User: The target is an Lrp/AsnC family transcription regulator: MDDIPLDEVDRSILHQLQLNARQTDTEIAEKVDVTSTTVRNRLDKLEDAGVIRGYHPEINYEQAGYPLHVMFVCTVNPNELESVTEQTLDVRGVVTTRDLLGGERNVHIEVVAGTVSEVEEIRNELANLSMTINSSEIISETQVQSWDHFYPRTGPDADQDDDTDDGSVTDQR
The starting minibinder, 79 residues long, is: SLIMVMKLMLQLLLYIEDNGTPEQKAIAQRVREKYEEIEDINNATAAQLVAFIEGFKAELSDPETQRFLRDLKREVAKQ

A model of the two together, with the target as the first chain:
Amino acid sequence: MDDIPLDEVDRSILHQLQLNARQTDTEIAEKVDVTSTTVRNRLDKLEDAGVIRGYHPEINYEQAGYPLHVMFVCTVNPNELESVTEQTLDVRGVVTTRDLLGGERNVHIEVVAGTVSEVEEIRNELANLSMTINSSEIISETQVQSWDHFYPRTGPDADQDDDTDDGSVTDQR
Amino acid sequence: SLIMVMKLMLQLLLYIEDNGTPEQKAIAQRVREKYEEIEDINNATAAQLVAFIEGFKAELSDPETQRFLRDLKREVAKQ
Repeated sequence: MDDIPLDEVDRSILHQLQLNARQTDTEIAEKVDVTSTTVRNRLDKLEDAGVIRGYHPEINYEQAGYPLHVMFVCTVNPNELESVTEQTLDVRGVVTTRDLLGGERNVHIEVVAGTVSEVEEIRNELANLSMTINSSEIISETQVQSWDHFYPRTGPDADQDDDTDDGSVTDQR
Repeated sequence: SLIMVMKLMLQLLLYIEDNGTPEQKAIAQRVREKYEEIEDINNATAAQLVAFIEGFKAELSDPETQRFLRDLKREVAKQ
């Protein structure tokens, strides 16, 4: 009903998308050893079931002209979390919210901006919502890594990361 | 532009907004007004920011805030 079981092909496709979501169905099919039609059908299934929620680029906001990246740690009454979170996403510059369990410090809001004045405006808009801003932290760097537990660590890479074969940095050239 | 200097100034302003007394927040408002006199924070130099930090140190007596301002000035000077 709501949950569909993921089989080995589904997990392999998810792994490939986490490495590079701009691959074509054909490129994924070659790596997963199925047909491109199978890849398309499985992607449709994963999207329809909500396992894949969407495709979004990972953006270096500093290089895109928005070098100020701030996380606000906020407290929202749990009874109001859904409505306050929706209002927060309407504030210009908000790029991510996270709701945490608990009654205190339970909403984390990340914003990006080009100027100090813009950050202050965003903070003022947030302060007008039903929340308390507990702290403000400047994020200096973000690193993102694909989750590799769709395969065992000795799985696809262990099979044959030797294309080292030729050339790789491993033991042969 | 001196983006790291901009980040350090924002860090100062946010620190005061999160932790400051009403008097300290009034000082932060004056700092924001001086930024508006400088056409763009991207044009601010490290020397201008050190001068702003020294002005804050002259007006703020709290020992914890003074330690924060010294550390911030040191980071600005590295730029």
Where is the site?

Advisor: It spans target helix residues E62, V116, S117, V119, E120 and R123, strand residues L68, V70, I133, S135, S136 and I138, and loop residues P67, G114 and T115. All structures and outcomes here are computed, not measured. Each variant is compared with the template, the best design so far. Below, residues are the binder's unless marked as the target's.

User: Does binding get worse or better with K7R, L13E and L14A in helix 1?

Advisor: Worse, by prediction. Neither this variant nor the start docks reliably, so contacts cannot explain why.

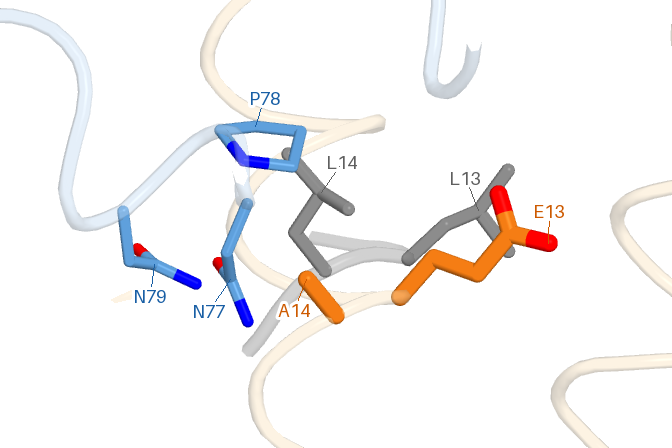
L14A and L13E near target N77, P78 and N79, with the old binder overlaid on the new pose (old side chains gray, new orange, target blue). Throughout, dashed lines are the polar contacts of just the one model drawn; a bond that most other predictions lack is treated as absent in the text.

User: Is E17A, in helix 1, a downgrade?

Advisor: No, a predicted upgrade, and it becomes the template. The binder now has a credible placement, with A17 against target R123. Removing a negative charge near target E120 may help in this sequence.

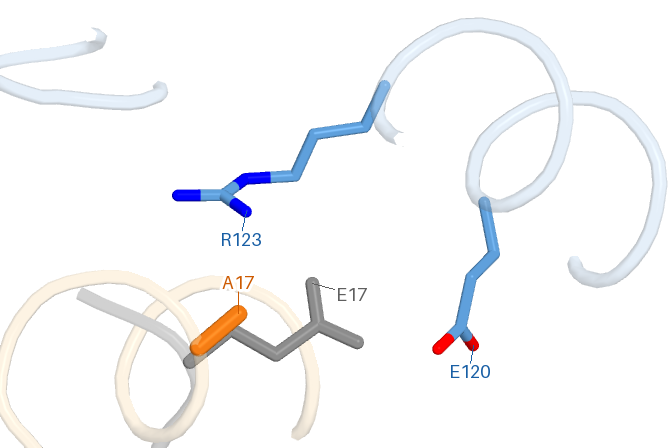
E17A with target E120 and R123.

User: What happens with M9Q and L10Q in helix 1?

Advisor: Predicted binding gets much weaker, with no reliable docking. M9 has no steady partner, but L10 nestles among target L68, V116, V119 and I138, a hydrophobic patch that probably suits polar glutamine poorly.

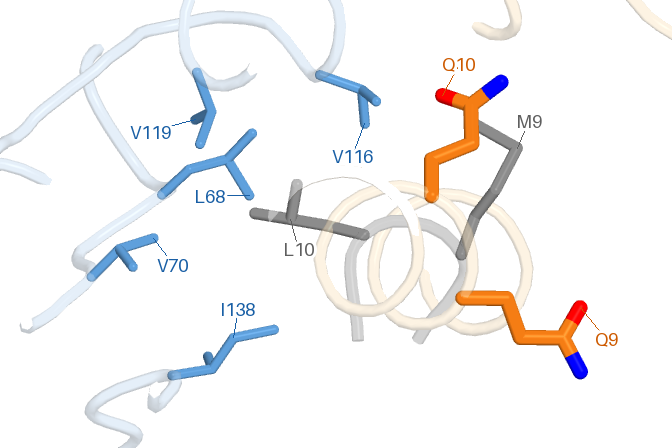
L10Q and M9Q overlaid on the template's pose, with target L68, V116 and V119.

User: What would you anticipate from I3L and M6H in helix 1?

Advisor: Essentially no predicted change, so the template stays. L3 keeps target P67 and adds target E62, while H6 gives up target L68 and only grazes target V116. K7 loses its salt bridge to target E62.

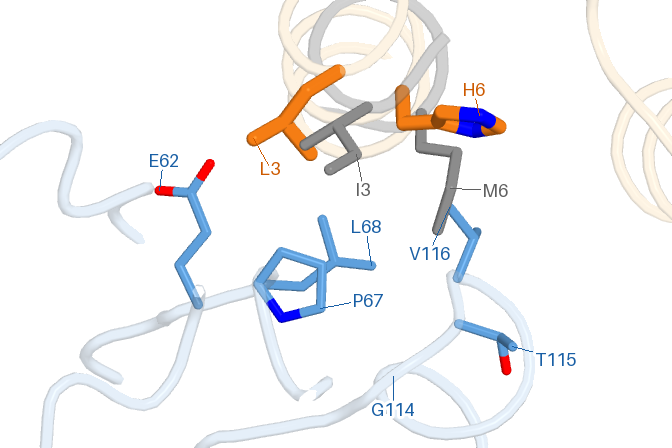
I3L and M6H with target E62, P67, L68 and V116.

User: Does L14G, in helix 1, leave affinity intact?

Advisor: No, predicted affinity drops sharply, and placement becomes uncertain. L14 rests against target V70 and S136. Glycine presumably forfeits that packing and may loosen the helix.

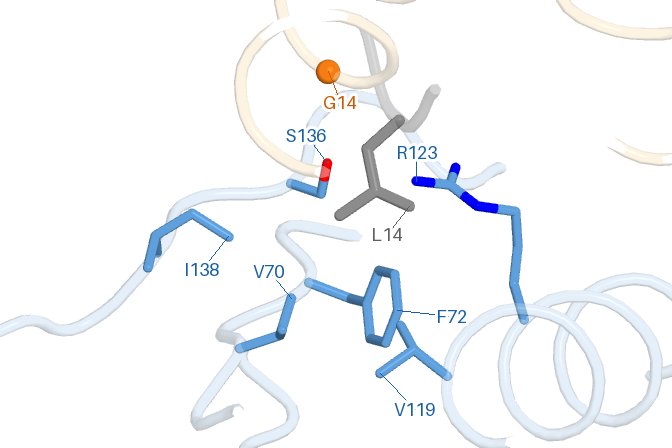
L14G with target V70 and S136.

User: Is binding worse or better with L13A and L14Y?

Advisor: Much worse, the prediction says, with no dependable pose. L13 only brushes target V116, whereas L14 meets target V70 and S136. Tyrosine may be too bulky there, but neither substitution is isolated.

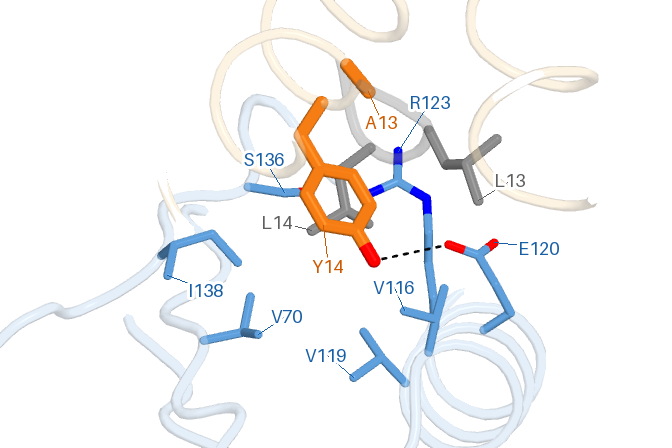
L14Y and L13A with target V70, V116 and S136.

User: Should Q11L, L14Y and Q29R count as a downgrade?

Advisor: Yes, a large predicted downgrade, without convincing docking. In the template, Q11 lies against target I138, and Q29 in helix 2 skims target E120. L14Y recurs, making it a suspect without proving it responsible.

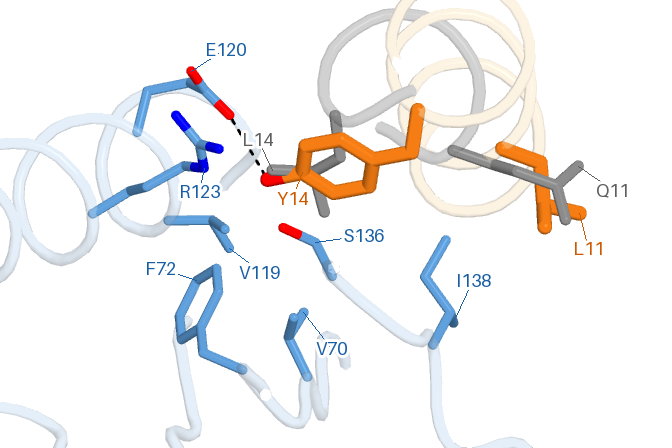
L14Y and Q11L with target V70, S136 and I138.

User: What if we go with I3Q, D18Q and E36Y?

Advisor: Modelled binding gets far weaker, and the pose is uncertain. D18 in helix 1 forms a salt bridge to target R123 and hydrogen bonds to target S136, and neutral glutamine cannot keep that bridge. Disturbing I3 on target P67, or the hydrogen bond from helix 2's E36 to target S117, could also contribute.

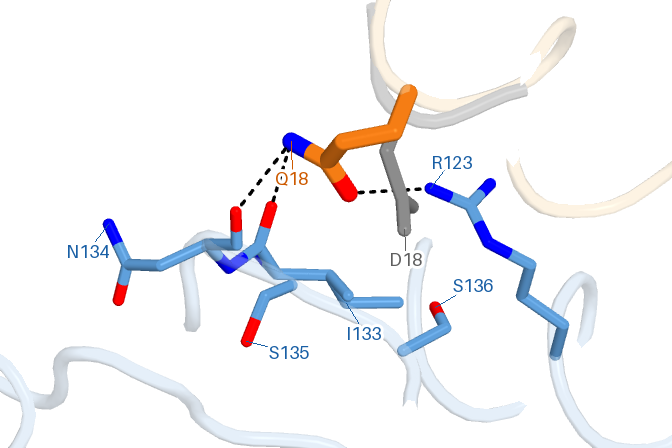
D18Q with target R123, S135 and S136.

User: What would you expect from L10Y, Q11M, D18V and R32Q?

Advisor: A steep predicted decline, leaving no trustworthy placement. The substitutions alter L10's hydrophobic fit and Q11's contact with target I138, and remove the charges through which D18 and helix 2's R32 pair with target R123 and E120. Their effects cannot be separated.

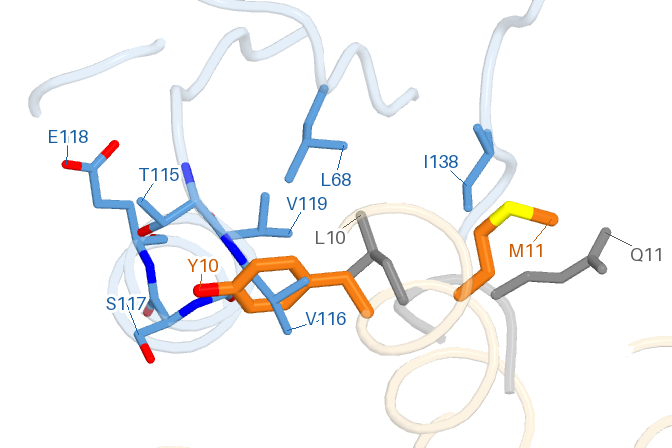
L10Y and Q11M overlaid on the template's pose, with target L68, V116, V119 and I138.

User: Is affinity intact with M6Q, A17E, A26E and A51D?

Advisor: Yes, predicted affinity holds, and the template stays. Q6 lies against target L68 as methionine does. E17 forms a salt bridge with target R123, perhaps offsetting repulsion from target E120, so glutamate is tolerable in this combination. L14 gains target V119, while positions 26 and 51, in helices 2 and 3, lack steady contacts.

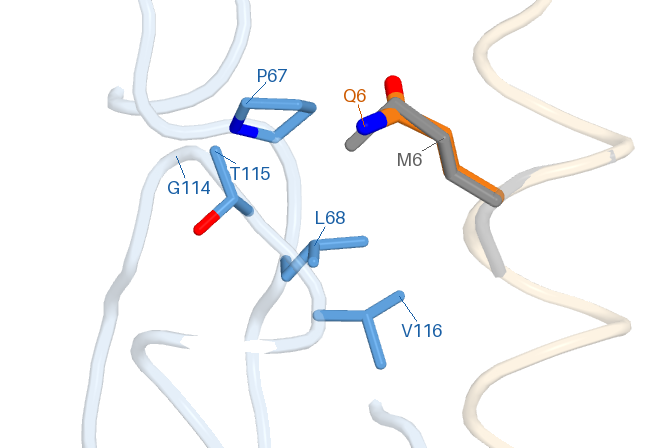
M6Q with target P67, L68 and G114.

User: Does I3K make binding worse or better?

Advisor: Neither, by prediction, and it is not kept. Lysine leaves target P67 and scarcely reaches target E62, while L14 picks up target V119. Position 3 seems tolerant.

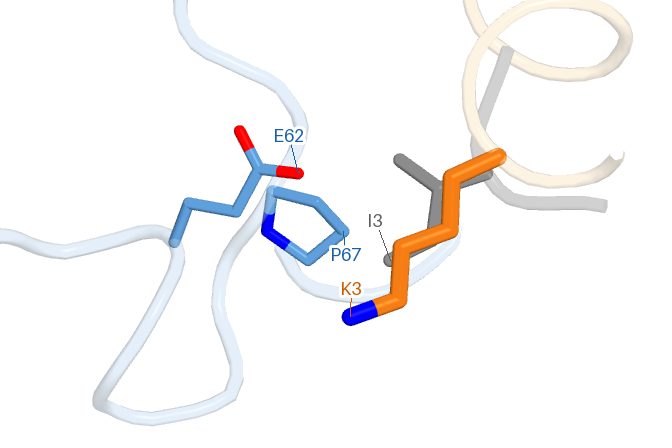
I3K with target E62 and P67.

User: Are M6V, E33T and E39S a step down?

Advisor: No, a predicted step up, giving the new template. The smaller V6 loosens contact with target L68 and brushes target V116, and L14 gains target V119. Position 33 in helix 2 and loop position 39 have no steady partners. The contacts do not clearly explain the gain.

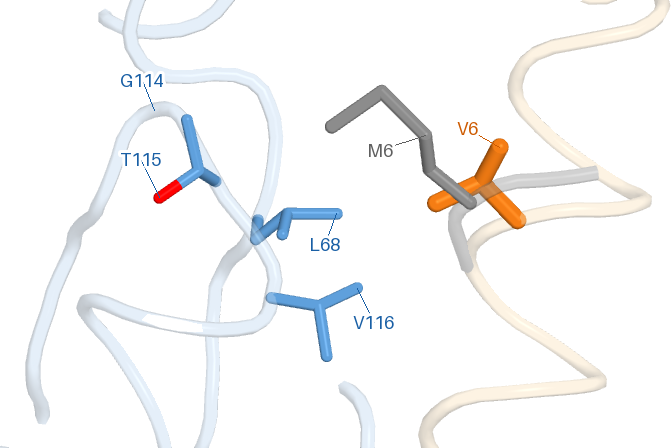
M6V with target L68 and V116.

User: What happens with V6Q, Q11S, A44P and F52L?

Advisor: Predicted binding improves, and all four carry forward. Q6 extends its light contacts to target P67 and G114, while S11 largely withdraws from target I138. Loop position 44 and helix 3 position 52 make no steady contact. Elsewhere, I3, M9 and D18 gain packing with target E62, V116 and S136, respectively, while L14, R32 and Y35 lose it with target V119, E120 and V116. No single cause stands out.

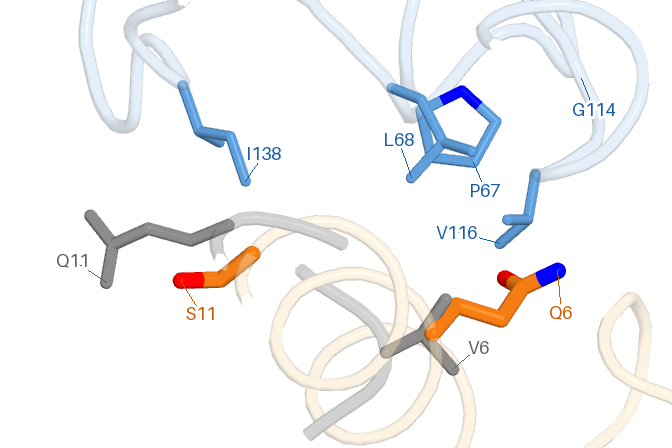
V6Q and Q11S with target L68, G114 and I138.

User: What outcome do you anticipate for S11R, D18S and N42D?

Advisor: A large predicted decline. R11, like serine, only grazes target I138. S18 has a hydrogen bond to target R123 in place of the salt bridge, and loses target S135 and S136. Loop residue N42 touches target T115 and hydrogen-bonds to the backbone of target V116 and S117, but D42 keeps none of this. Both losses plausibly matter, despite new hydrogen bonds from Q6 and E36.

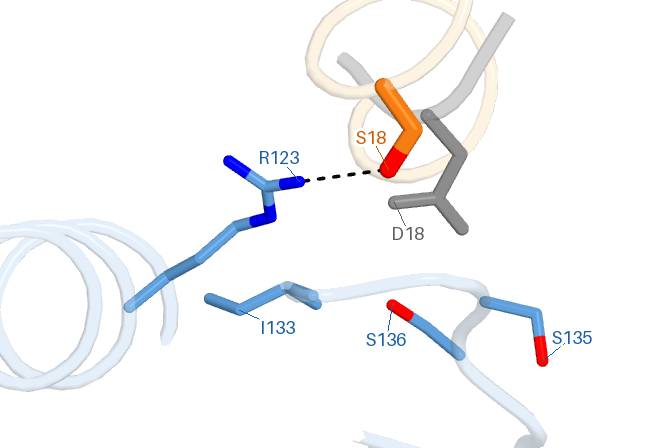
D18S with target R123, S135 and S136.

User: Do Q6H, L10M, L13H and D18V preserve affinity?

Advisor: No, computed affinity falls steeply, and docking becomes unreliable. Q6 and L13 touch the target only lightly, so disruption of L10's hydrophobic fit or D18's polar network seems the likelier cause.

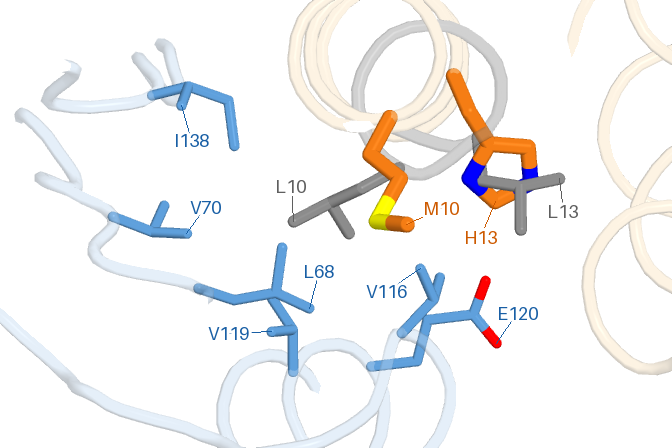
L10M and L13H with target L68, V116, V119 and E120.

User: Is binding worse or better with L2K and S11L in helix 1?

Advisor: Better, as modelled, and this becomes the template. Leucine settles against target I138, which serine hardly reaches, and Q6 now presses on target L68 and hydrogen-bonds to target G114's backbone. The hydrophobic contact is a plausible cause, though L2K could contribute even without a steady partner.

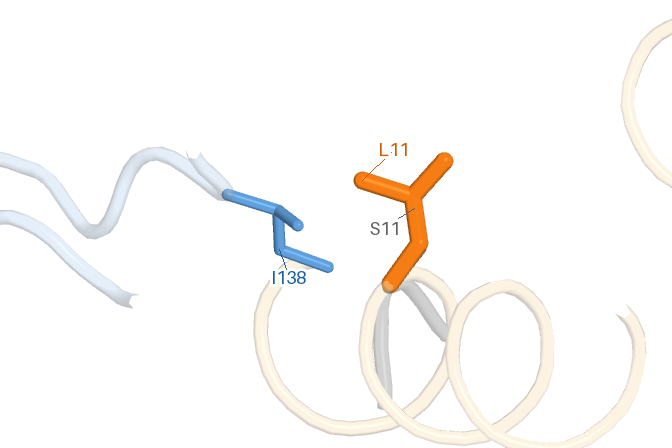
S11L with target I138.

User: Is the variant with K7R, A17E, N42D and S61D a downgrade?

Advisor: Yes, a large predicted one. R7 keeps the salt bridge to target E62 and adds a hydrogen bond to target P67's backbone. E17 again pairs with target R123 near target E120, and loop position 61 stays unengaged. M9 and D18 lose some packing. D42 again loses all of asparagine's contacts, making it the leading suspect.

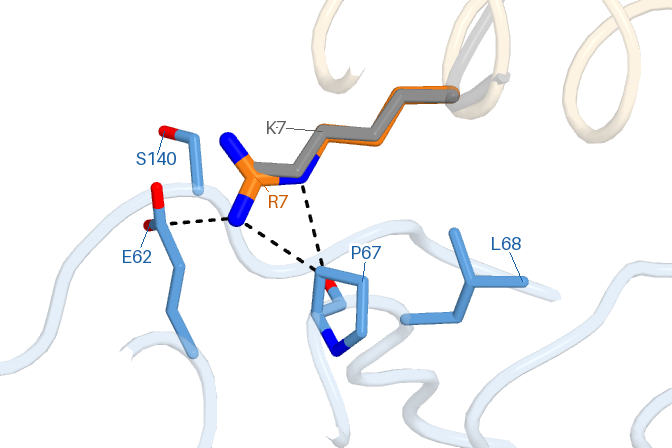
K7R with target E62 and P67.

User: What would you expect from the loop substitution I41Y?

Advisor: A predicted decline. Isoleucine brushes target V116 and S117, and tyrosine only the former. The ring may fit poorly beside N42, but this small contact change explains little.

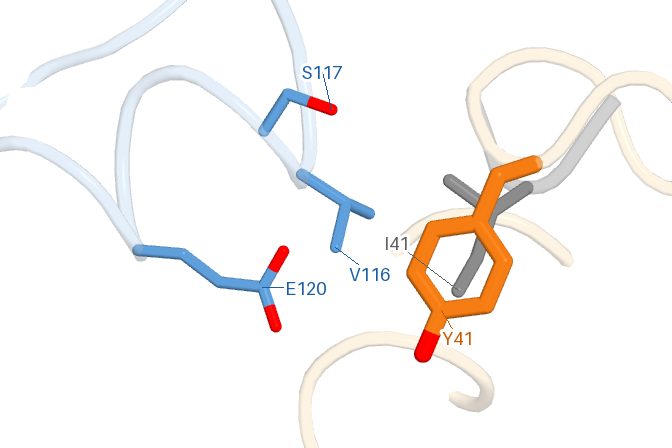
I41Y with target V116, S117 and E120.

User: Which design is best overall?

Advisor: The one carrying L2K, M6Q, Q11L, E17A, E33T, E39S, A44P and F52L relative to the start. Its predicted binding is far better, and its interface is confidently modelled. Its sequence is: SKIMVQKLMLLLLLYIADNGTPEQKAIAQRVRTKYEEISDINNPTAAQLVALIEGFKAELSDPETQRFLRDLKREVAKQ

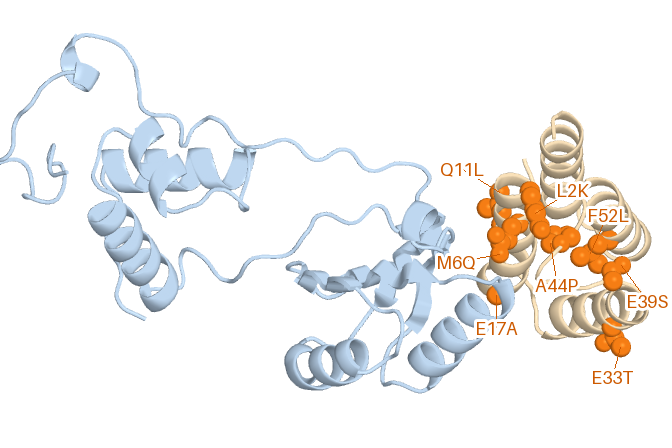
The final complex, target pale blue and binder pale orange, with side chains that differ from the start as orange spheres.

User: What does this target want from a binder?

Advisor: The predictions favor an aliphatic face on helix 1: L10 among target L68, V116, V119 and I138, L14 against target V70, S136 and I138, L11 on target I138 and M9 on target V116. Polar contacts surround it. D18 engages target R123 and S136, K7 and R32 pair with target E62 and E120, and N42's neutral amide suits the backbone of target V116 and S117. Alanine fits position 17, while positions 3 and 6 accept several side chains.

They disfavor glycine at 14 and tyrosine at 41. Tyrosine at 14 and replacements of L10, D18 or N42 also look best avoided, though that evidence comes only from combined substitutions.